Client: An arginine on a loop of my target, a peroxiredoxin, meets several binder side chains at once. How do mutations around that site change things?

The target is: MKHEPVSQQPQLGESFPDLTVQTSHGELSLPDEYENEWFVLFSHPGDFTPVCTTEFVAFQQRYDEFSDLGVNLIGLSVDRVHSHIKWIEWIEEELDEQIEFPIIADDTASVARRLGMIHPKMGTSTVRTVYVVDPNGDIRLQLQYPMEVGRNIDEILRSIRALQTTDEENVAAPANWPNNDNFGDRVLLAPPSDMNTAKQRKSDAESDEYEYRDWWFCLKDRE

The starting minibinder is: SEVVKEAAERVVNEFNDDGIVHNQAMSAWAYVELEADEDLSDDELVELFFNVPSEYVREFYTGENGEYLEEEYGMTVDELVEEIRELKQ

Consultant: That is target Arg80. The binder's second helix runs past it, from target Thr124 and Ser125 to Phe48, His82 and Lys86, while the third and fourth helices add contacts alongside. All structures and outcomes here are predictions, with no affinity measurement behind them. Each mutant is compared with the template, the best design so far.

Client: What does Ala30Val+Glu33Leu do? Binder Ala30 rests against target His82 and Lys86, and Glu33 against Lys86.

Consultant: It comes out far behind in the prediction, with no reliable binding position. Valine may crowd a close-fitting spot, and leucine removes a negative charge beside the lysine. Either could be responsible.

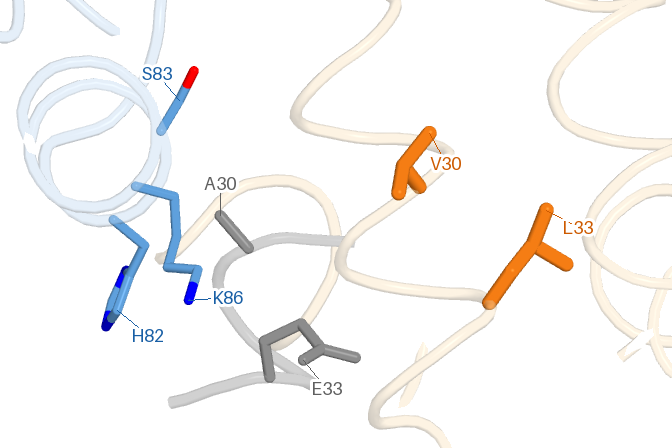
Ala30Val+Glu33Leu overlaid on the template's pose near His82, Ser83 and Lys86, with old side chains gray, new ones orange and target residues blue. Only one of the repeated predictions is pictured each time, with dashes for its possible hydrogen bonds; only those that persist from model to model count as bonds in the text.

Client: And Ala30Arg+Tyr73Gln? Besides that same alanine, it changes binder Tyr73, which leans on target Thr124.

Consultant: Predicted binding is much weaker, and the complex is uncertain. Arginine would bring bulk and positive charge up to target Lys86, though the lost tyrosine ring may also matter.

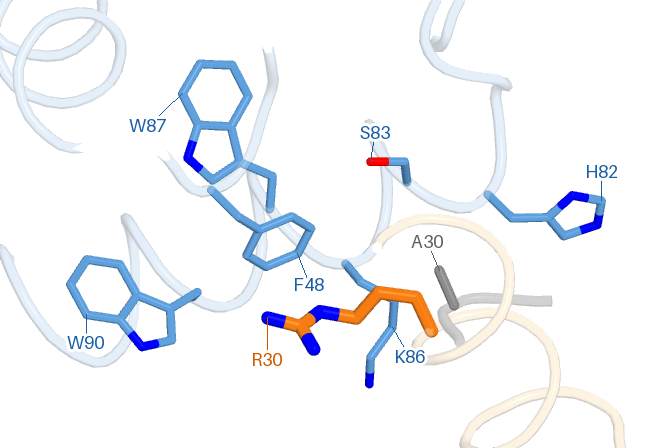
Ala30Arg overlaid on the template's pose near His82, Ser83 and Lys86.

Client: Binder Glu35 hydrogen-bonds to target His82, and Asn65 to target Arg113 and the Thr108 backbone. What about Glu35Asn+Asn65Thr?

Consultant: This mutant is a poorer predicted binder. Asn35 only grazes His82, and Thr65 hardly reaches Arg113. Both replacements probably hold their polar groups too far back to make the old bonds.

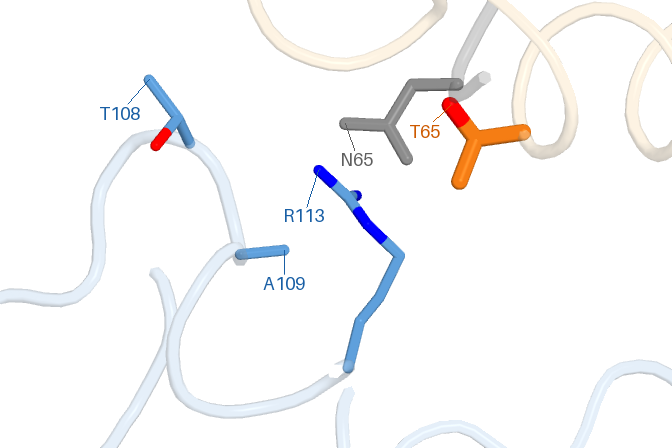
Asn65Thr beside target Thr108, Ala109 and Arg113.

Client: How about Gly19Pro+Ile20Ser? The binder glycine's backbone bonds to target Ser125. The isoleucine touches target Val78 and Thr124, and its backbone bonds to Thr124 and Ser125.

Consultant: It comes out ahead in the prediction and becomes the template. Pro19 rests on Ser125, while Ser20 hydrogen-bonds to Thr124 and to the backbone of both Thr124 and Ser125. Binder Phe60 gains contact with Thr124, although Asn65 loses its bond to Thr108. Proline may steady the start of the helix, and a small hydroxyl side chain may suit this polar loop, but their contributions cannot be separated.

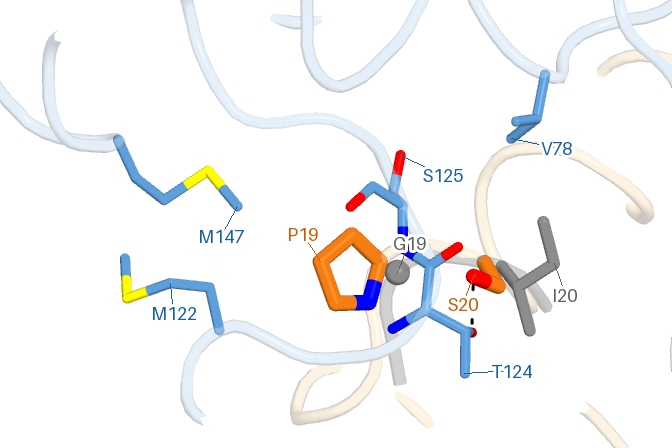
Gly19Pro+Ile20Ser beside target Val78, Thr124 and Ser125.

Client: Then Ser20His+Tyr56Glu? It replaces that hydrogen-bonding serine and the binder tyrosine lying against target Arg80.

Consultant: It is expected to be a far weaker binder, and no dependable pose emerges. Histidine may be too large for the loop. Glutamate could pair with arginine in principle, but gives up the flat ring against it.

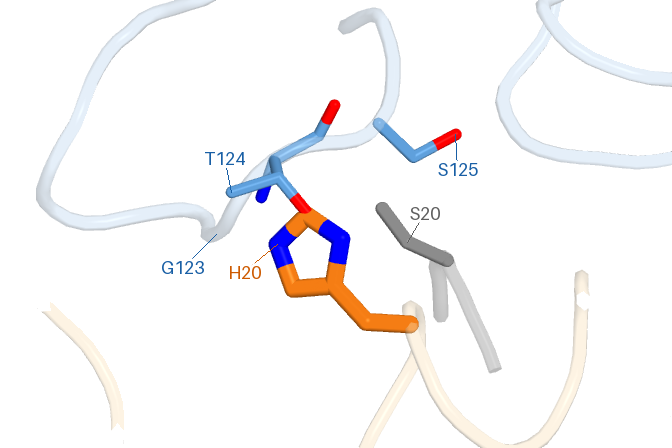
Ser20His overlaid on the template's pose near Gly123, Thr124 and Ser125.

Client: What if Ser20 changes along with Pro19, which sits on target Ser125, as Pro19Met+Ser20His?

Consultant: The pair falls far behind in the prediction. Met19 reaches target Pro45 and Thr49 as well as Ser125, but His20 merely brushes Thr124 and Ser125, and binder Phe60 loses Thr124. The extra methionine contact apparently cannot make up for the serine's hydrogen bonds or the proline's rigidity.

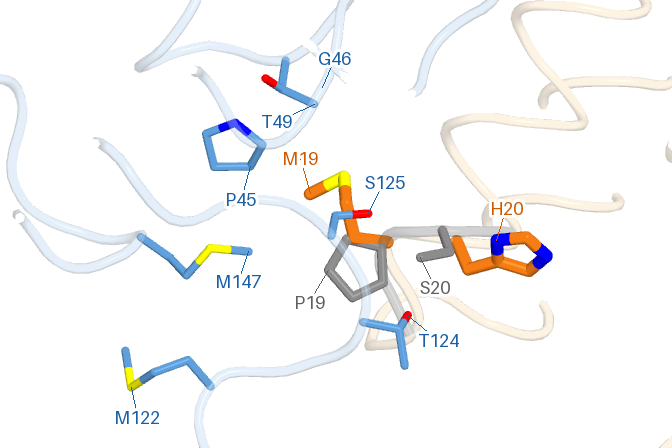
Pro19Met+Ser20His near target Pro45, Thr49, Thr124 and Ser125.

Client: In the template, Ala30 touches target His82, Ser83 and Lys86, and Glu59 forms a salt bridge with Arg80. How does Ala30Leu+Glu59His fare?

Consultant: It is a much poorer predicted binder, with no convincing placement. Leucine may not fit where the two helices meet, and histidine lacks the negative charge for the salt bridge.

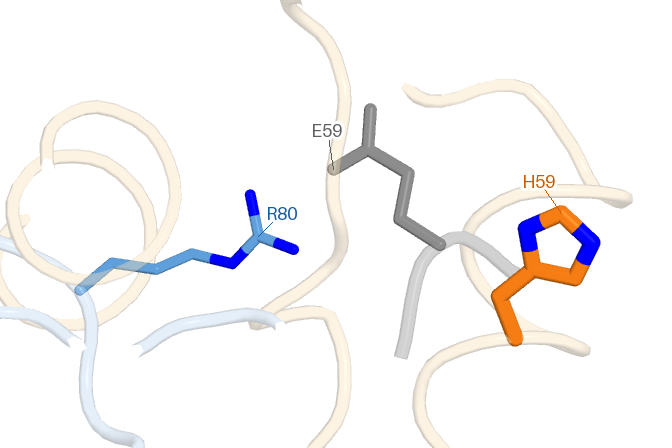
Glu59His overlaid on the template's pose beside Arg80.

Client: Take Ala30Arg+Phe60Leu. The alanine sits against that target helix, and binder Phe60 covers target Val78, Thr108, Ala109 and Thr124.

Consultant: Predicted binding is far weaker, and the binder's position is unresolved. Every larger residue at position 30 has accompanied a big drop, which suggests limited room, though each came with a second mutation. Leucine may also underfill the phenylalanine's patch.

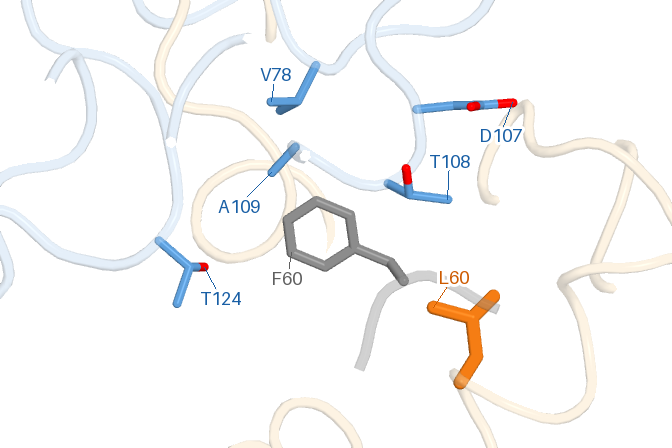
Phe60Leu overlaid on the template's pose near Val78, Thr108, Ala109 and Thr124.

Client: What happens with Pro19His+Gln24Glu? Pro19 contacts target Ser125, while Gln24 only skims Val78 and Arg80 in this template.

Consultant: This one lands well behind in the prediction, by a large margin and without a trustworthy pose. Glutamate near arginine sounds favorable, so losing proline at the start of the helix is a plausible cause, but the contacts don't settle it.

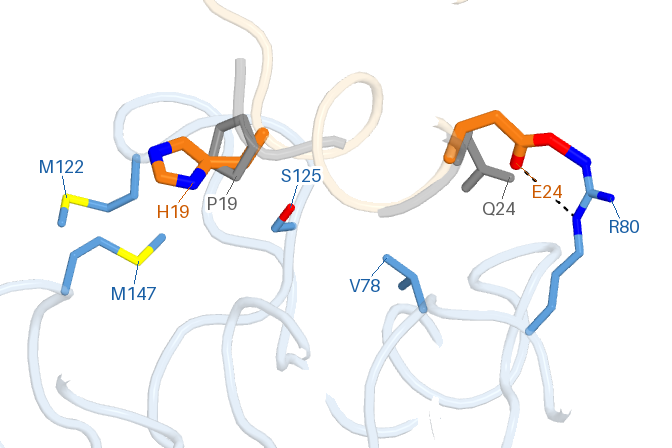
Pro19His+Gln24Glu near target Val78, Arg80 and Ser125.

Client: And Leu34Phe+Tyr56Trp? Binder Leu34 nestles among target His82, Ile85 and Lys86, and Tyr56 lies on Arg80.

Consultant: Expect a much weaker binder. The model finds no firm docking arrangement. Both mutations keep a nonpolar surface while adding bulk, so shape may be the problem at one or both sites.

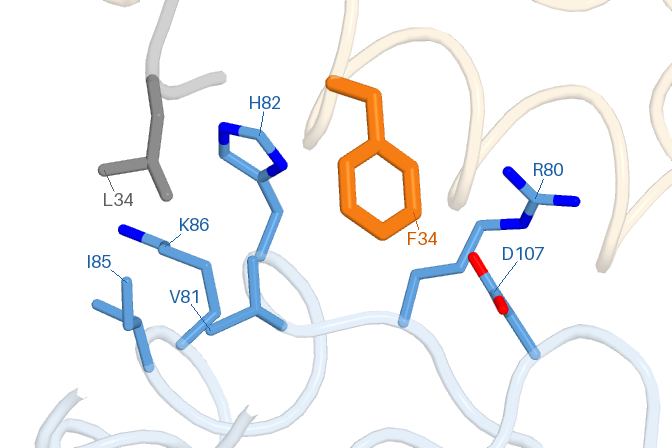
Leu34Phe overlaid on the template's pose near His82, Ile85 and Lys86.

Client: Binder Ser27 touches target Arg80 and hydrogen-bonds to its backbone, and Phe60 covers the patch around Val78. What of Ser27Leu+Phe60Gln?

Consultant: It trails far behind in the prediction, leaving the interface undefined. Leucine has no hydroxyl for that bond, and glutamine puts a polar amide where a ring met largely nonpolar groups. Both could hurt.

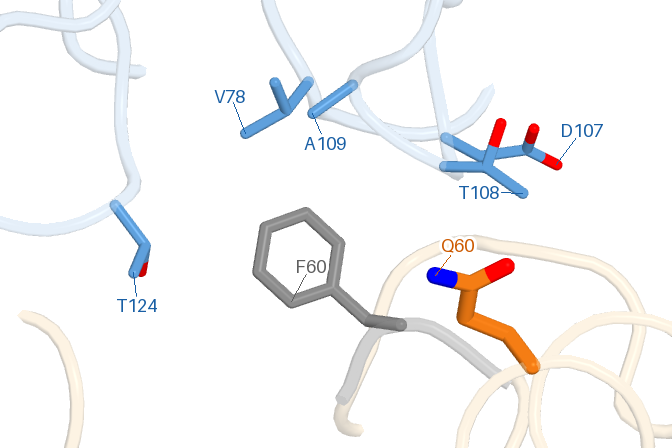
Phe60Gln overlaid on the template's pose near Val78, Thr108, Ala109 and Thr124.

Client: Suppose Glu59Asn+Phe60Leu, changing the salt bridge to target Arg80 and the neighboring ring on Val78 and Ala109?

Consultant: Predicted binding is again much weaker, with no credible pose. Asparagine is shorter and neutral, and leucine offers less surface, so the binder's third helix may lose two anchors together.

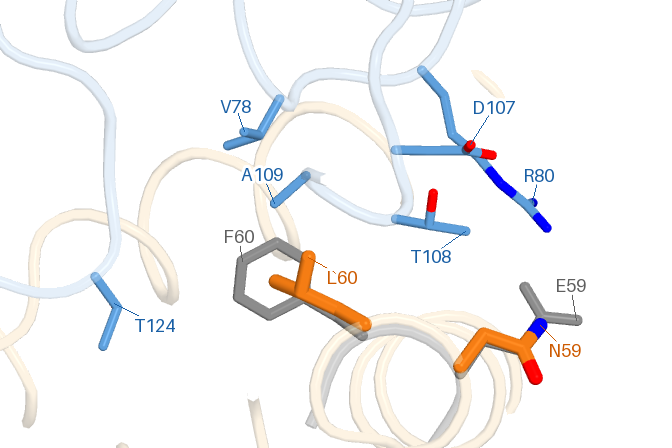
Glu59Asn+Phe60Leu near target Val78, Arg80, Thr108 and Ala109.

Client: How does Ser20Tyr+Phe60Met compare? Both original residues contact target Thr124, the serine through hydrogen bonds and the phenylalanine through packing.

Consultant: It is a far poorer predicted binder, and its placement is doubtful. Tyrosine, like histidine, may be too bulky at position 20. Flexible methionine, like leucine and glutamine, may be unable to stand in for a flat ring at 60.

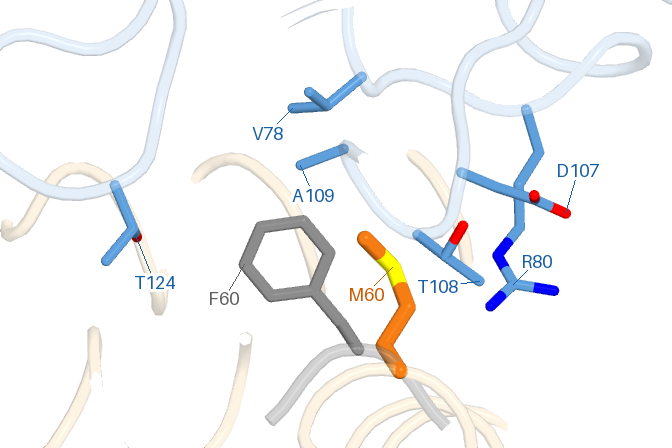
Phe60Met overlaid on the template's pose near Val78, Thr108, Ala109 and Thr124.

Client: Binder His22 lies against target Phe48 and Thr49, and Tyr56 against Arg80. What does His22Gln+Tyr56Trp give?

Consultant: It is expected to be a far weaker binder, with no settled complex. Glutamine keeps polarity but loses the ring beside Phe48. Tryptophan at 56 also appeared in an earlier large drop, so it may account for this one.

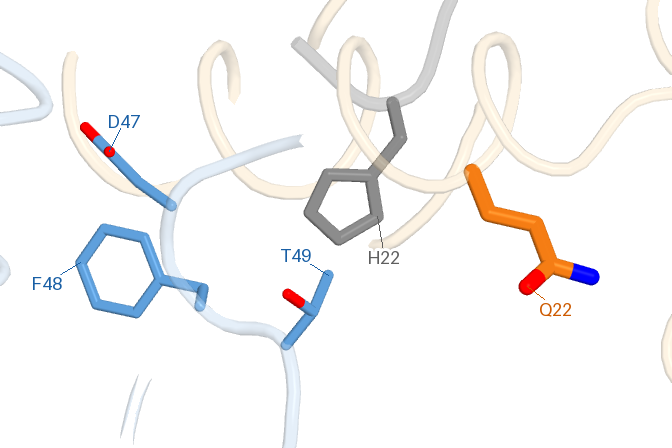
His22Gln beside target Asp47, Phe48 and Thr49.

Client: And His22Leu+Asn65Asp, replacing the histidine on target Phe48 and the asparagine bonded to Arg113?

Consultant: This comes out far behind in the prediction, with the binding mode unclear. Leucine could suit a phenylalanine and aspartate an arginine, so simple chemical matching doesn't explain the result. The original shapes may matter more.

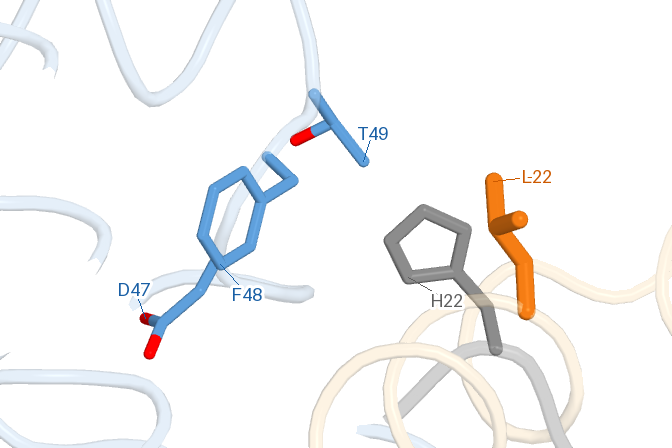
His22Leu beside target Asp47, Phe48 and Thr49.

Client: What about Glu35Gln+Asn65Lys? The originals hydrogen-bond to target His82 and Arg113, respectively.

Consultant: Predicted binding is far weaker, and no pose can be trusted. Lysine would set a positive charge next to Arg113, while glutamine removes the negative one beside His82. Shorter, acidic and basic replacements at 65 have all accompanied losses, hinting at a specific fit for asparagine.

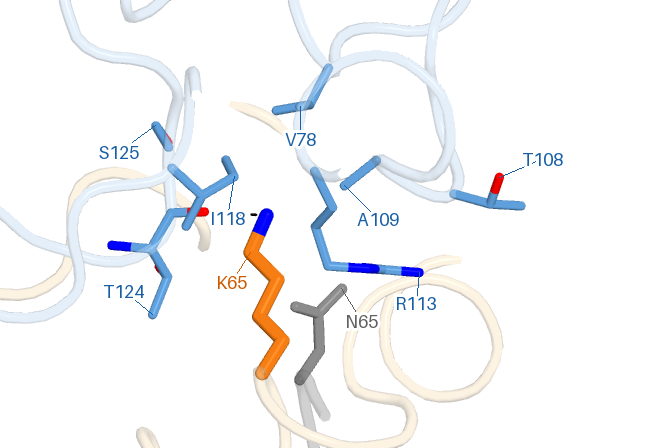
Asn65Lys near target Thr108, Ala109 and Arg113.

Client: Consider His22Thr+Asn23Tyr. His22 contacts target Phe48 and Thr49. Asn23 touches target Val78 and hydrogen-bonds to Asp79, Ser125 and the Pro45 backbone.

Consultant: The mutant is a much poorer predicted binder, lacking a well-defined position. Asparagine's compact amide links separate target loops, which a tyrosine is unlikely to manage in the same space. Threonine also removes the ring at 22, as the other replacements there did.

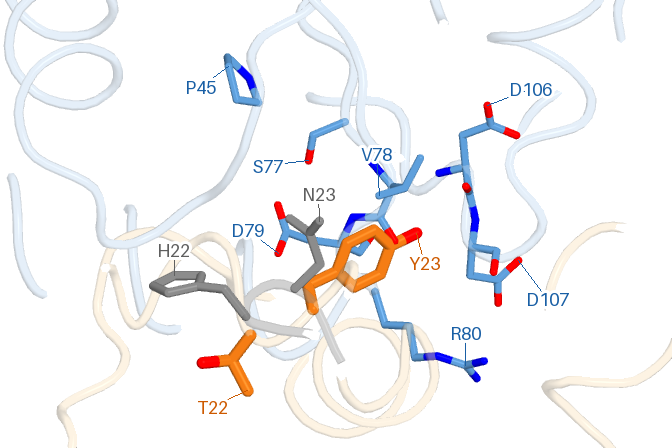
His22Thr+Asn23Tyr overlaid on the template's pose near Pro45, Val78 and Asp79.

Client: What does Asn13Glu+Glu72Asn do? These sit in the binder's first and fourth helices, and neither keeps steady contact with the target.

Consultant: It is expected to be a stronger binder and becomes the template. The new residues make no lasting target contact either. Elsewhere, binder Asp18 gains packing on target Thr124 and a hydrogen bond to its backbone, and the Tyr56 backbone bonds to Arg80. The effect may be indirect, perhaps a small shift in how the binder sits, but the contacts don't reveal its cause.

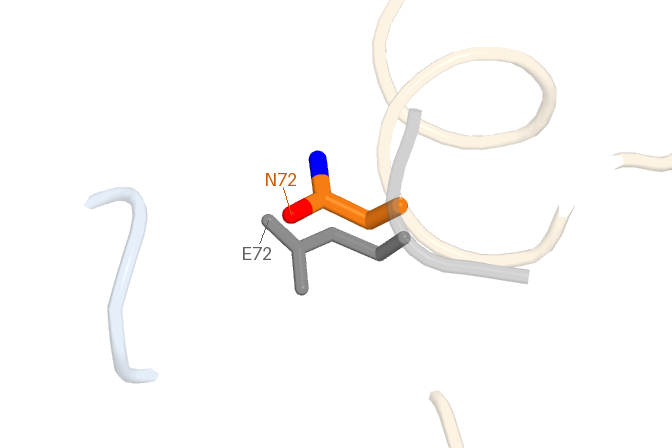
Glu72Asn, with no target residue close enough to be drawn.

Client: Which design is best overall?

Consultant: The one carrying Asn13Glu+Gly19Pro+Ile20Ser+Glu72Asn. It comes out far ahead of the start in the prediction, with a confidently modelled interface.

Its sequence is: SEVVKEAAERVVEEFNDDPSVHNQAMSAWAYVELEADEDLSDDELVELFFNVPSEYVREFYTGENGEYLEENYGMTVDELVEEIRELKQ

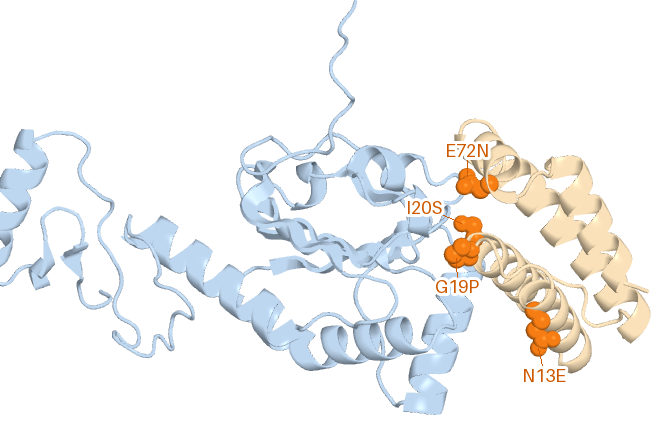
The final complex, with the target pale blue, the binder pale orange and side chains that differ from the start as orange spheres.

Client: So what does this target want from a binder?

Consultant: The predictions favor compact polar side chains against the target's loops: binder Asp18 and Ser20 at Thr124, with Pro19 between them, Asn23 at Asp79 and Ser125, and Ser27 at the Arg80 backbone. They favor rings on the broader surfaces, with binder His22 on Phe48, Tyr56 on Arg80 and Phe60 over Val78 and Ala109. Binder Met26 and Trp29 also cover Phe48, though neither is varied here.

Against the target helix bearing His82 and Lys86, the favored binder keeps a small Ala30, an aliphatic Leu34 and the acidic Glu33 and Glu35. Its Glu59 pairs with target Arg80, while Glu64 and Asn65 meet Arg113.

Since every mutant changes two residues, the advice for any one position is an inference. With that caution, the predictions argue against bulky rings at binder positions 20 and 23, anything larger than alanine at 30, removing the rings at 22 and 60, and losing acidic partners or adding positive charge beside the target's basic residues.